Engineer: The target is a laccase domain-containing protein from Actinomycetota, with this sequence: MDVRAFGLESDPRTLLAFSGRTSDVPGGGNVSLAVGNGRPAAARAALLASLGLDPGAAVFMEQVHGAGVAVVGRGDVGRGVIRHDQAVPGVDALVTLDTDVALVVQVADCVPVLLADPGRGVAAVHAGRRGIEAGVIDATLDALAPPEADRVAAVVGPAIGGCCYEVPASLADEIAGVVPAAVATTTWGTPALDLPAAARAQLAARGVTSVAGYGSCTRCESDRWFSHRVAPGEGRQAAAITRRSVSPVGDGRHGSLDWDA

The starting nanobody is: QVQLVESGGGLVQAGGSLRLSCAASGATFSLLVMTWFRQAPGKEREFVAAVSGSGGITTYLPSVKGRFTISRDNAKNTVYLQMSSLKPEDTAVYYCGGFPVLRGDNFDGRAYWGQGTQVTVSS

This is the structural model for those sequences.
Amino acid sequence: MDVRAFGLESDPRTLLAFSGRTSDVPGGGNVSLAVGNGRPAAARAALLASLGLDPGAAVFMEQVHGAGVAVVGRGDVGRGVIRHDQAVPGVDALVTLDTDVALVVQVADCVPVLLADPGRGVAAVHAGRRGIEAGVIDATLDALAPPEADRVAAVVGPAIGGCCYEVPASLADEIAGVVPAAVATTTWGTPALDLPAAARAQLAARGVTSVAGYGSCTRCESDRWFSHRVAPGEGRQAAAITRRSVSPVGDGRHGSLDWDA
Amino acid sequence: QVQLVESGGGLVQAGGSLRLSCAASGATFSLLVMTWFRQAPGKEREFVAAVSGSGGITTYLPSVKGRFTISRDNAKNTVYLQMSSLKPEDTAVYYCGGFPVLRGDNFDGRAYWGQGTQVTVSS
Repeated sequence: MDVRAFGLESDPRTLLAFSGRTSDVPGGGNVSLAVGNGRPAAARAALLASLGLDPGAAVFMEQVHGAGVAVVGRGDVGRGVIRHDQAVPGVDALVTLDTDVALVVQVADCVPVLLADPGRGVAAVHAGRRGIEAGVIDATLDALAPPEADRVAAVVGPAIGGCCYEVPASLADEIAGVVPAAVATTTWGTPALDLPAAARAQLAARGVTSVAGYGSCTRCESDRWFSHRVAPGEGRQAAAITRRSVSPVGDGRHGSLDWDA
Repeated sequence: QVQLVESGGGLVQAGGSLRLSCAASGATFSLLVMTWFRQAPGKEREFVAAVSGSGGITTYLPSVKGRFTISRDNAKNTVYLQMSSLKPEDTAVYYCGGFPVLRGDNFDGRAYWGQGTQVTVSS
């Protein structure tokens, strides 16, 4: 399917995009250098083009299923674009206050969360079970540091739903004590986790009241989405967010770059 | 399903004016953030202007601010770009973009792009 993109009513320069599986080739639409066919260039170009950006404007992260957050800027663009080992290490969330930096999260069942503080900054979050339990959403909001949490816009993207994310009963009981909003039952009657619901509850607890959803259960609709539960290592889709601006032509200096070095 | 059709491009002398229109069909127009982008030969697609779904918030590329005005008429499903004091540097293909407004409903949004309209500003 084609890339899907959204605008923000409170800041029309903020653009968000979501990729998915394409039908052109087996594993088509994969954005990962690390899994699947390892050839994400076309899918990444389509994703960044939907934001009006060159593929080199992207920043990728390692995504280690933790709660680490990195604040990045224009000096970090290109990290993870050519080589996976150049992605921002040891983190599961990126924050930027800079414009024309595309923050990218890659998923296949884990919850992608995009955050916008209108006119100020954006974030991308990889919210898997362990990250949600460890507080990756709280850590991201701490790093974004919005003056007013109720102005933040959040999007919870395509992820495995509580309908399908079967887990051992002992794990469900453990999580129920920490993140009760995650408790679910599969459509076939077994213990499950609803990580999208948990993510929404954690956002609401921090005062983020404008939370939208995009997509569907990645397992139920594995023809639209890559799912680790269905086909481990086949590929990943992305969620991306940027706040657009442009470099002014003639910023009051003419013909010299060295005066400010 | 959703279509965006630009019109109003053409050849104009420097200092002149043009009004671009972008007519939308097949969508709830007030639920789209409407944008104009442009692309000159050999250059990246450049953001020009955007207007919120309600029309209450506009934003502009700094080099066009004060010369270009984006507006929308939600009753006619149309967004406009009024361009004045045109410069040769404004020569490009101008694209209308429509981005679904983020909402609380479970909405399968798609960005929509027109085919573009050529604007040529001669010296």

Analyst: All structures and outcomes here are computed rather than measured, with each effect resting on how a structure prediction model scores the interface.

Engineer: Numbering the nanobody sequentially, what does Val33→Ile/Phe99→Trp/Gly109→Asn do?

Analyst: Predicted affinity falls sharply. Originally, Val33 in CDR1 rests against target Gly7 and Pro12, Phe99 in CDR3 against Ala5, Phe6 and Leu15, and Gly109 only grazes the target. The mutant cannot be placed reliably. Larger side chains may crowd this surface, but no single mutation can be blamed.

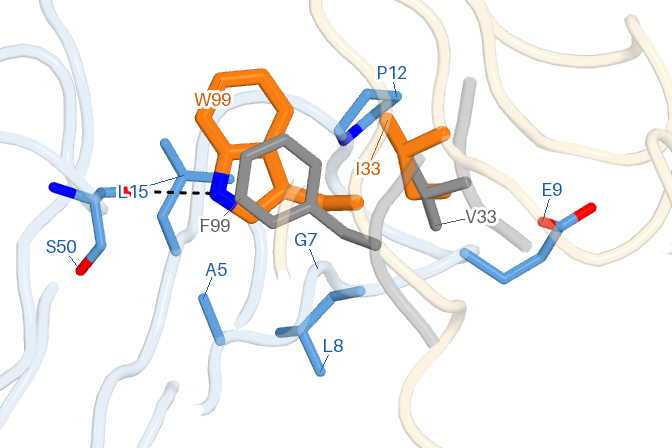
Phe99→Trp and Val33→Ile near target Ala5, Gly7, Pro12 and Leu15, with old side chains gray, new ones orange and target residues blue. Throughout, dashed lines are the polar contacts of just the one model drawn; only those that persist from model to model count as bonds in the text.

Engineer: What about Asp108→Pro/Arg110→Glu in CDR3?

Analyst: It is inferior to the starting design by the score. Pro108 gives up the aspartate's salt bridge to target Arg4. Glu110 still lies against Arg4 and removes a like-charge pairing, but that apparently does not compensate.

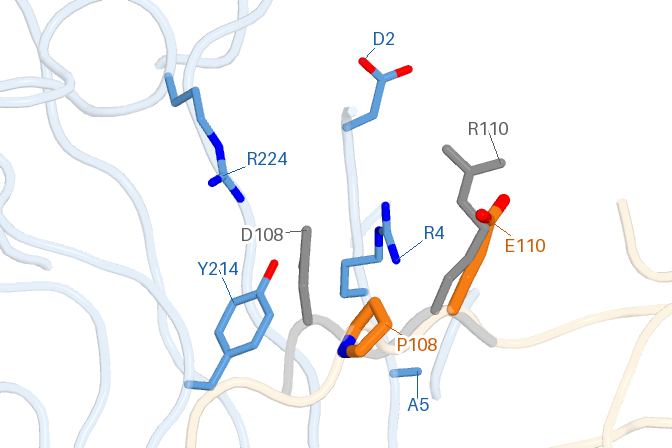
Arg110→Glu and Asp108→Pro near target Arg4, Tyr214 and Arg224.

Engineer: How does Gly53→Ala/Gly56→Arg/Gly109→Lys fare?

Analyst: Predicted affinity rises, making this the best design so far. In CDR2, Ala53 keeps the backbone hydrogen bond to target Glu9, while position 56 has no consistent contact before or after. Lys109 just brushes target Arg4 and Phe6. The binder's Val101 gains contact with Glu9, and its Thr59 loses a hydrogen bond to target Arg13. Replacing glycines may stiffen the loops, but the contacts offer no clear explanation.

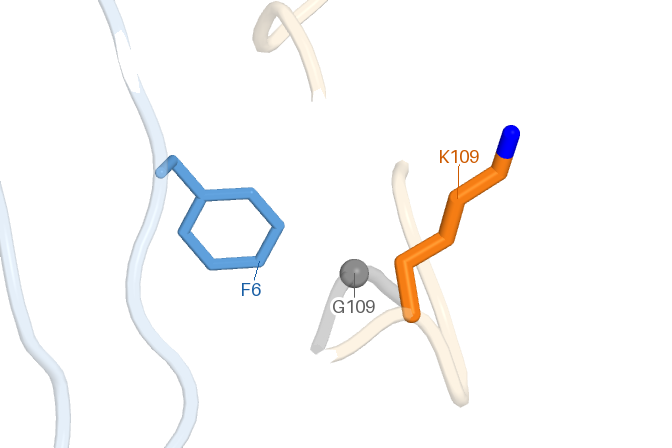
Gly109→Lys beside target Phe6.

Engineer: And adding Leu102→Val/Phe107→Leu?

Analyst: The mutant is superior by the score, so both CDR3 mutations carry forward. Val102 retains the backbone hydrogen bond to target Gly7 and contact with Val155, while letting go of Phe6 and Ala212. Where Phe107 lay against target Gly215 and Ser216, Leu107 meets Phe6, Gly213 and Tyr214. Val101 loses its Glu9 contact. The smaller hydrophobic pair may fit better around Phe6, though their contributions cannot be separated.

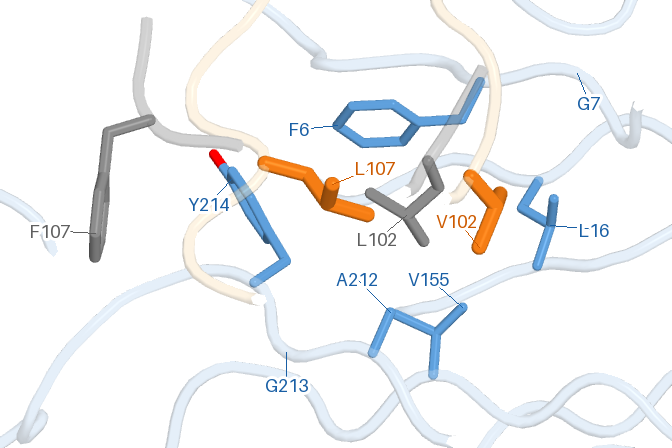
Leu102→Val and Phe107→Leu among target Phe6, Gly7, Val155, Gly213 and Tyr214.

Engineer: What happens with Val33→Ile/Ile57→Thr/Leu107→Ala?

Analyst: Predicted affinity falls far below that of the best design so far. Ile33 adds target Leu8 to its contacts, but Thr57 in CDR2 keeps only Pro12, losing Ser10. Ala107 merely skims Tyr214, abandoning Phe6 and Gly213. Binder Ala111 also leaves target Ala5, while framework Arg45 gains a backbone hydrogen bond to Arg244. Lost hydrophobic packing plausibly outweighs the gains.

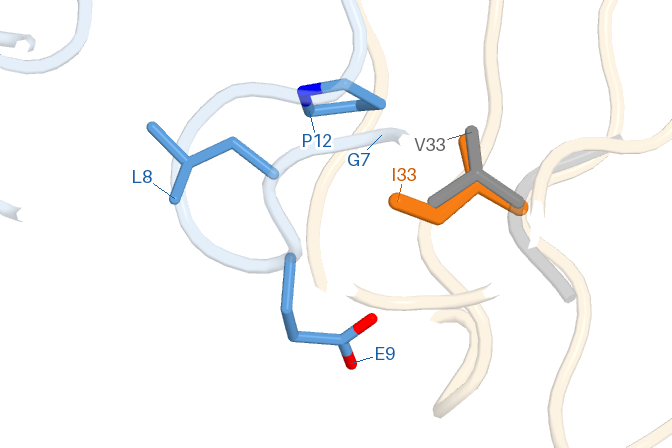
Val33→Ile beside target Gly7, Leu8, Glu9 and Pro12.

Engineer: How does Thr59→Arg/Ala111→Val compare?

Analyst: By the score it is far inferior. Thr59 in CDR2 sat against target Pro12 and Arg13, and Ala111 in CDR3 against Ala5, but the mutant has no dependable binding pose. Arg59 could repel Arg13, or the branched valine could lack room.

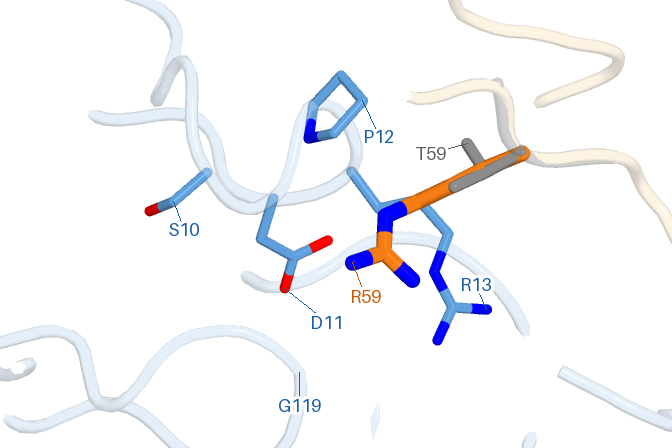
Thr59→Arg laid onto the earlier design's pose, near target Pro12 and Arg13.

Engineer: What comes of Arg103→Thr/Lys109→Gly?

Analyst: Predicted affinity rises, and this becomes the best design so far, with glycine restored at 109. Both CDR3 positions stay peripheral, 103 grazing target Ala212 and 109 grazing Arg4 and Phe6. Binder Asp108 even loses a salt bridge to target Arg224, so the contacts do not explain the gain. Shedding two positive charges may help near the target's arginines.

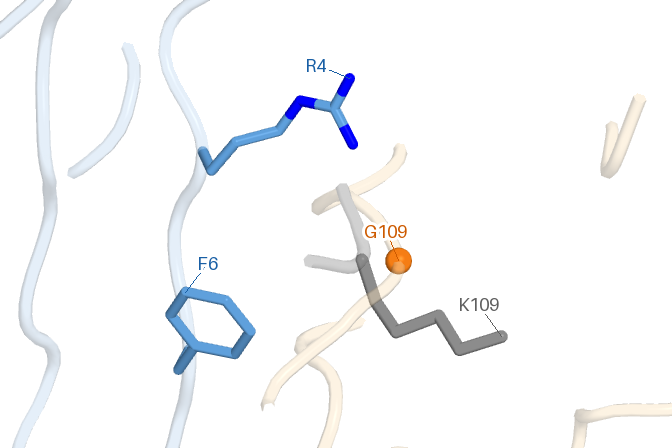
Lys109→Gly near target Arg4 and Phe6.

Engineer: What is the result of Ala53→Phe/Phe99→Met?

Analyst: A steep fall in predicted affinity. Ala53 had its backbone bonded to target Glu9, and Phe99 covered Ala5, Phe6 and Leu15. The mutant's placement is uncertain. A bulky ring at 53 might disturb the CDR2 turn, and losing the ring at 99 might loosen the packing.

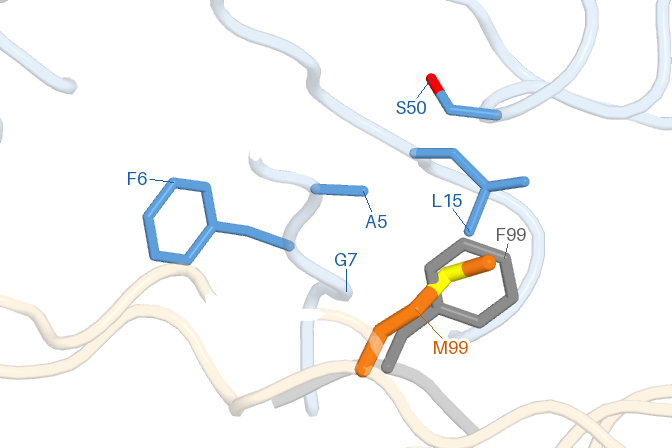
Phe99→Met near target Ala5, Phe6 and Leu15.

Engineer: And Phe99→Met/Asn106→Ser?

Analyst: This mutant is also much inferior by the score. Met99 touches the same target residues as phenylalanine, and Ser106 meets Phe6 where asparagine only brushed Gly213. However, binder Leu107 loses its Ala212 contact and its backbone hydrogen bond to Gly213, and framework Phe47 leaves target Arg244. Either mutation might shift CDR3; a flexible methionine may brace it less well than a flat ring.

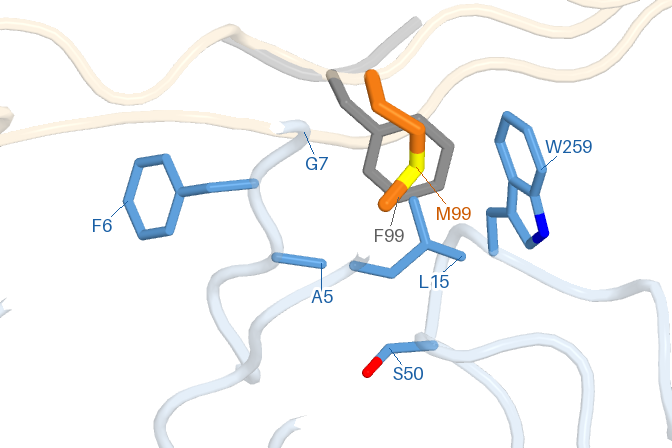
Phe99→Met beside target Ala5, Phe6, Gly7 and Leu15.

Engineer: Where does Ser54→Asn/Val102→Phe land?

Analyst: Far below the best design so far in predicted affinity. Asn54 in CDR2 preserves the hydrogen bonding to target Glu9. Val102 had by now settled against Phe6, Leu8 and Val155; Phe102 trades Leu8 for Leu16 and Ala212 and loses the backbone bond to Gly7. Binder Gly104 and Leu107 lose theirs to Gly213, although Val101 and Arg110 gain some packing. The ring may pry CDR3 away from both target strands, though it is not tested alone.

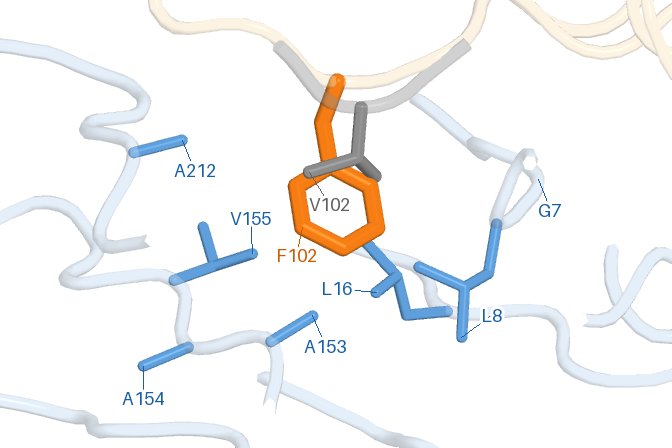
Val102→Phe among target Gly7, Leu8, Leu16, Val155 and Ala212.

Engineer: What about Ser52→Leu/Pro100→Ala/Asp105→Ser?

Analyst: Predicted affinity falls heavily, and no trustworthy pose emerges. Ser52 in CDR2 hydrogen-bonded to target Glu9, which leucine's side chain cannot do. In CDR3, Pro100 lay against Phe6 with its backbone bonded to Gly7, and Asp105 formed a salt bridge with Arg200 on a target helix. Losing the hydroxyl, the rigid ring or the charge could each matter.

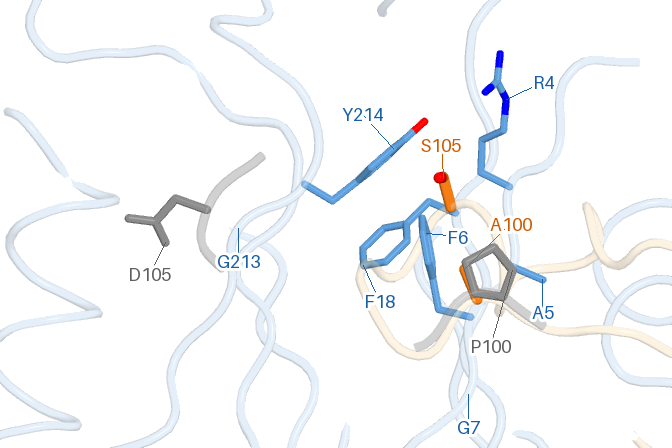
Asp105→Ser and Pro100→Ala laid onto the earlier design's pose, near target Phe6, Gly7 and Gly213.

Engineer: How does Val33→Tyr/Asp105→Leu do?

Analyst: The score rates it far inferior, again without a reliable pose. Tyrosine may be too large for Val33's place against target Gly7 and Pro12, and leucine cannot replace the aspartate's charge pairing with Arg200.

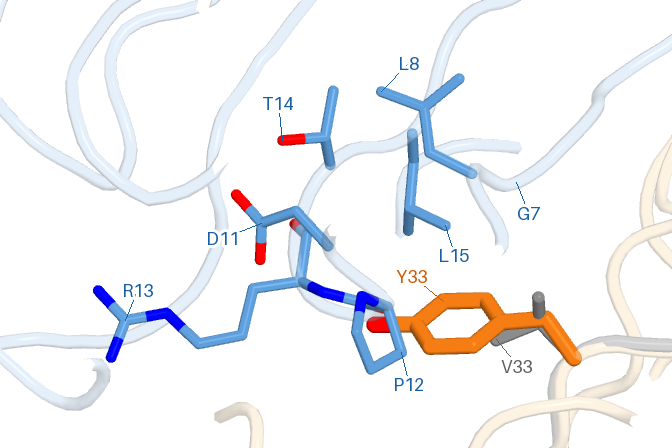
Val33→Tyr laid onto the earlier design's pose, near target Gly7, Leu8 and Pro12.

Engineer: And Gly104→Glu/Gly109→Ala?

Analyst: Predicted affinity falls by a wide margin. Gly104's backbone bond to target Gly213 disappears, leaving Glu104 only skirting Val211, Ala212 and Gly213, and binder Leu107 loses Ala212. Ala109 remains as marginal as glycine. Position 104 may need glycine's flexibility to pair with that strand, though the two mutations are not separated.

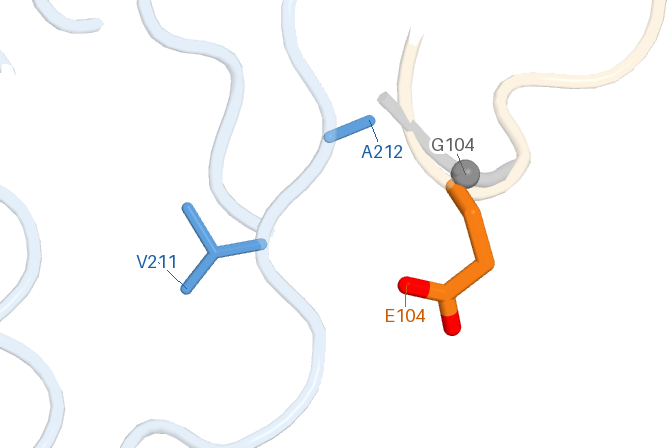
Gly104→Glu beside target Val211 and Ala212.

Engineer: What does Ala53→Asp/Phe99→Tyr give?

Analyst: A mutant greatly inferior by the score, whose position on the target is unresolved. Asp53 would put a negative charge near target Glu9, where alanine made a backbone bond. Tyr99 would add a hydroxyl to the largely nonpolar patch of Ala5, Phe6 and Leu15. Either could be responsible.

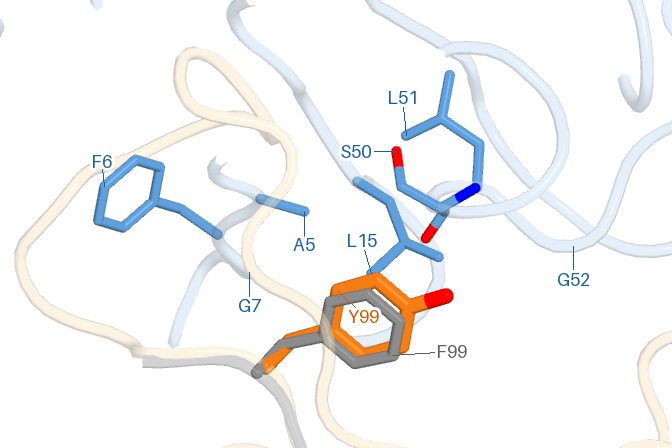
Phe99→Tyr laid onto the earlier design's pose, near target Ala5, Phe6 and Leu15.

Engineer: Which design is best overall?

Analyst: The one carrying Gly53→Ala/Gly56→Arg/Leu102→Val/Arg103→Thr/Phe107→Leu. Its predicted affinity is far above the start's, and its interface is modelled with confidence. Its sequence is: QVQLVESGGGLVQAGGSLRLSCAASGATFSLLVMTWFRQAPGKEREFVAAVSASGRITTYLPSVKGRFTISRDNAKNTVYLQMSSLKPEDTAVYYCGGFPVVTGDNLDGRAYWGQGTQVTVSS

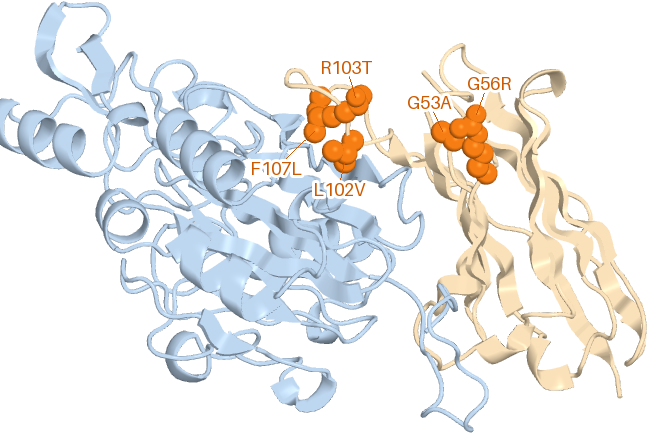
The whole final complex, with the target pale blue, the binder pale orange and side chains that differ from the start as orange spheres.

Engineer: So what does this target want from a binder?

Analyst: The predictions favor a CDR3 that makes backbone hydrogen bonds to two target strands: Pro100 and Val102 to Gly7, and Gly104 and Leu107 to Gly213. Around target Phe6 they favor phenylalanine at 99, proline at 100, a compact hydrophobic residue at 102 and leucine at 107, with Asp105 reaching target Arg200.

At the target's Glu9 loop, they favor small CDR2 residues, Ser52, Ala53 and Ser54, for hydrogen bonding, with Val33 and Ile57 against Pro12. Framework Phe37, Phe47, Leu61 and Pro62 add packing across target Arg13, Arg244 and Val246.

They disfavor mutants that replace Phe99, add bulk at 33, 102 or 104, trim Leu107, strip Asp105's charge, or put like charges near target Glu9 or Arg13. Because every mutant combines mutations, these preferences for individual positions remain inferences.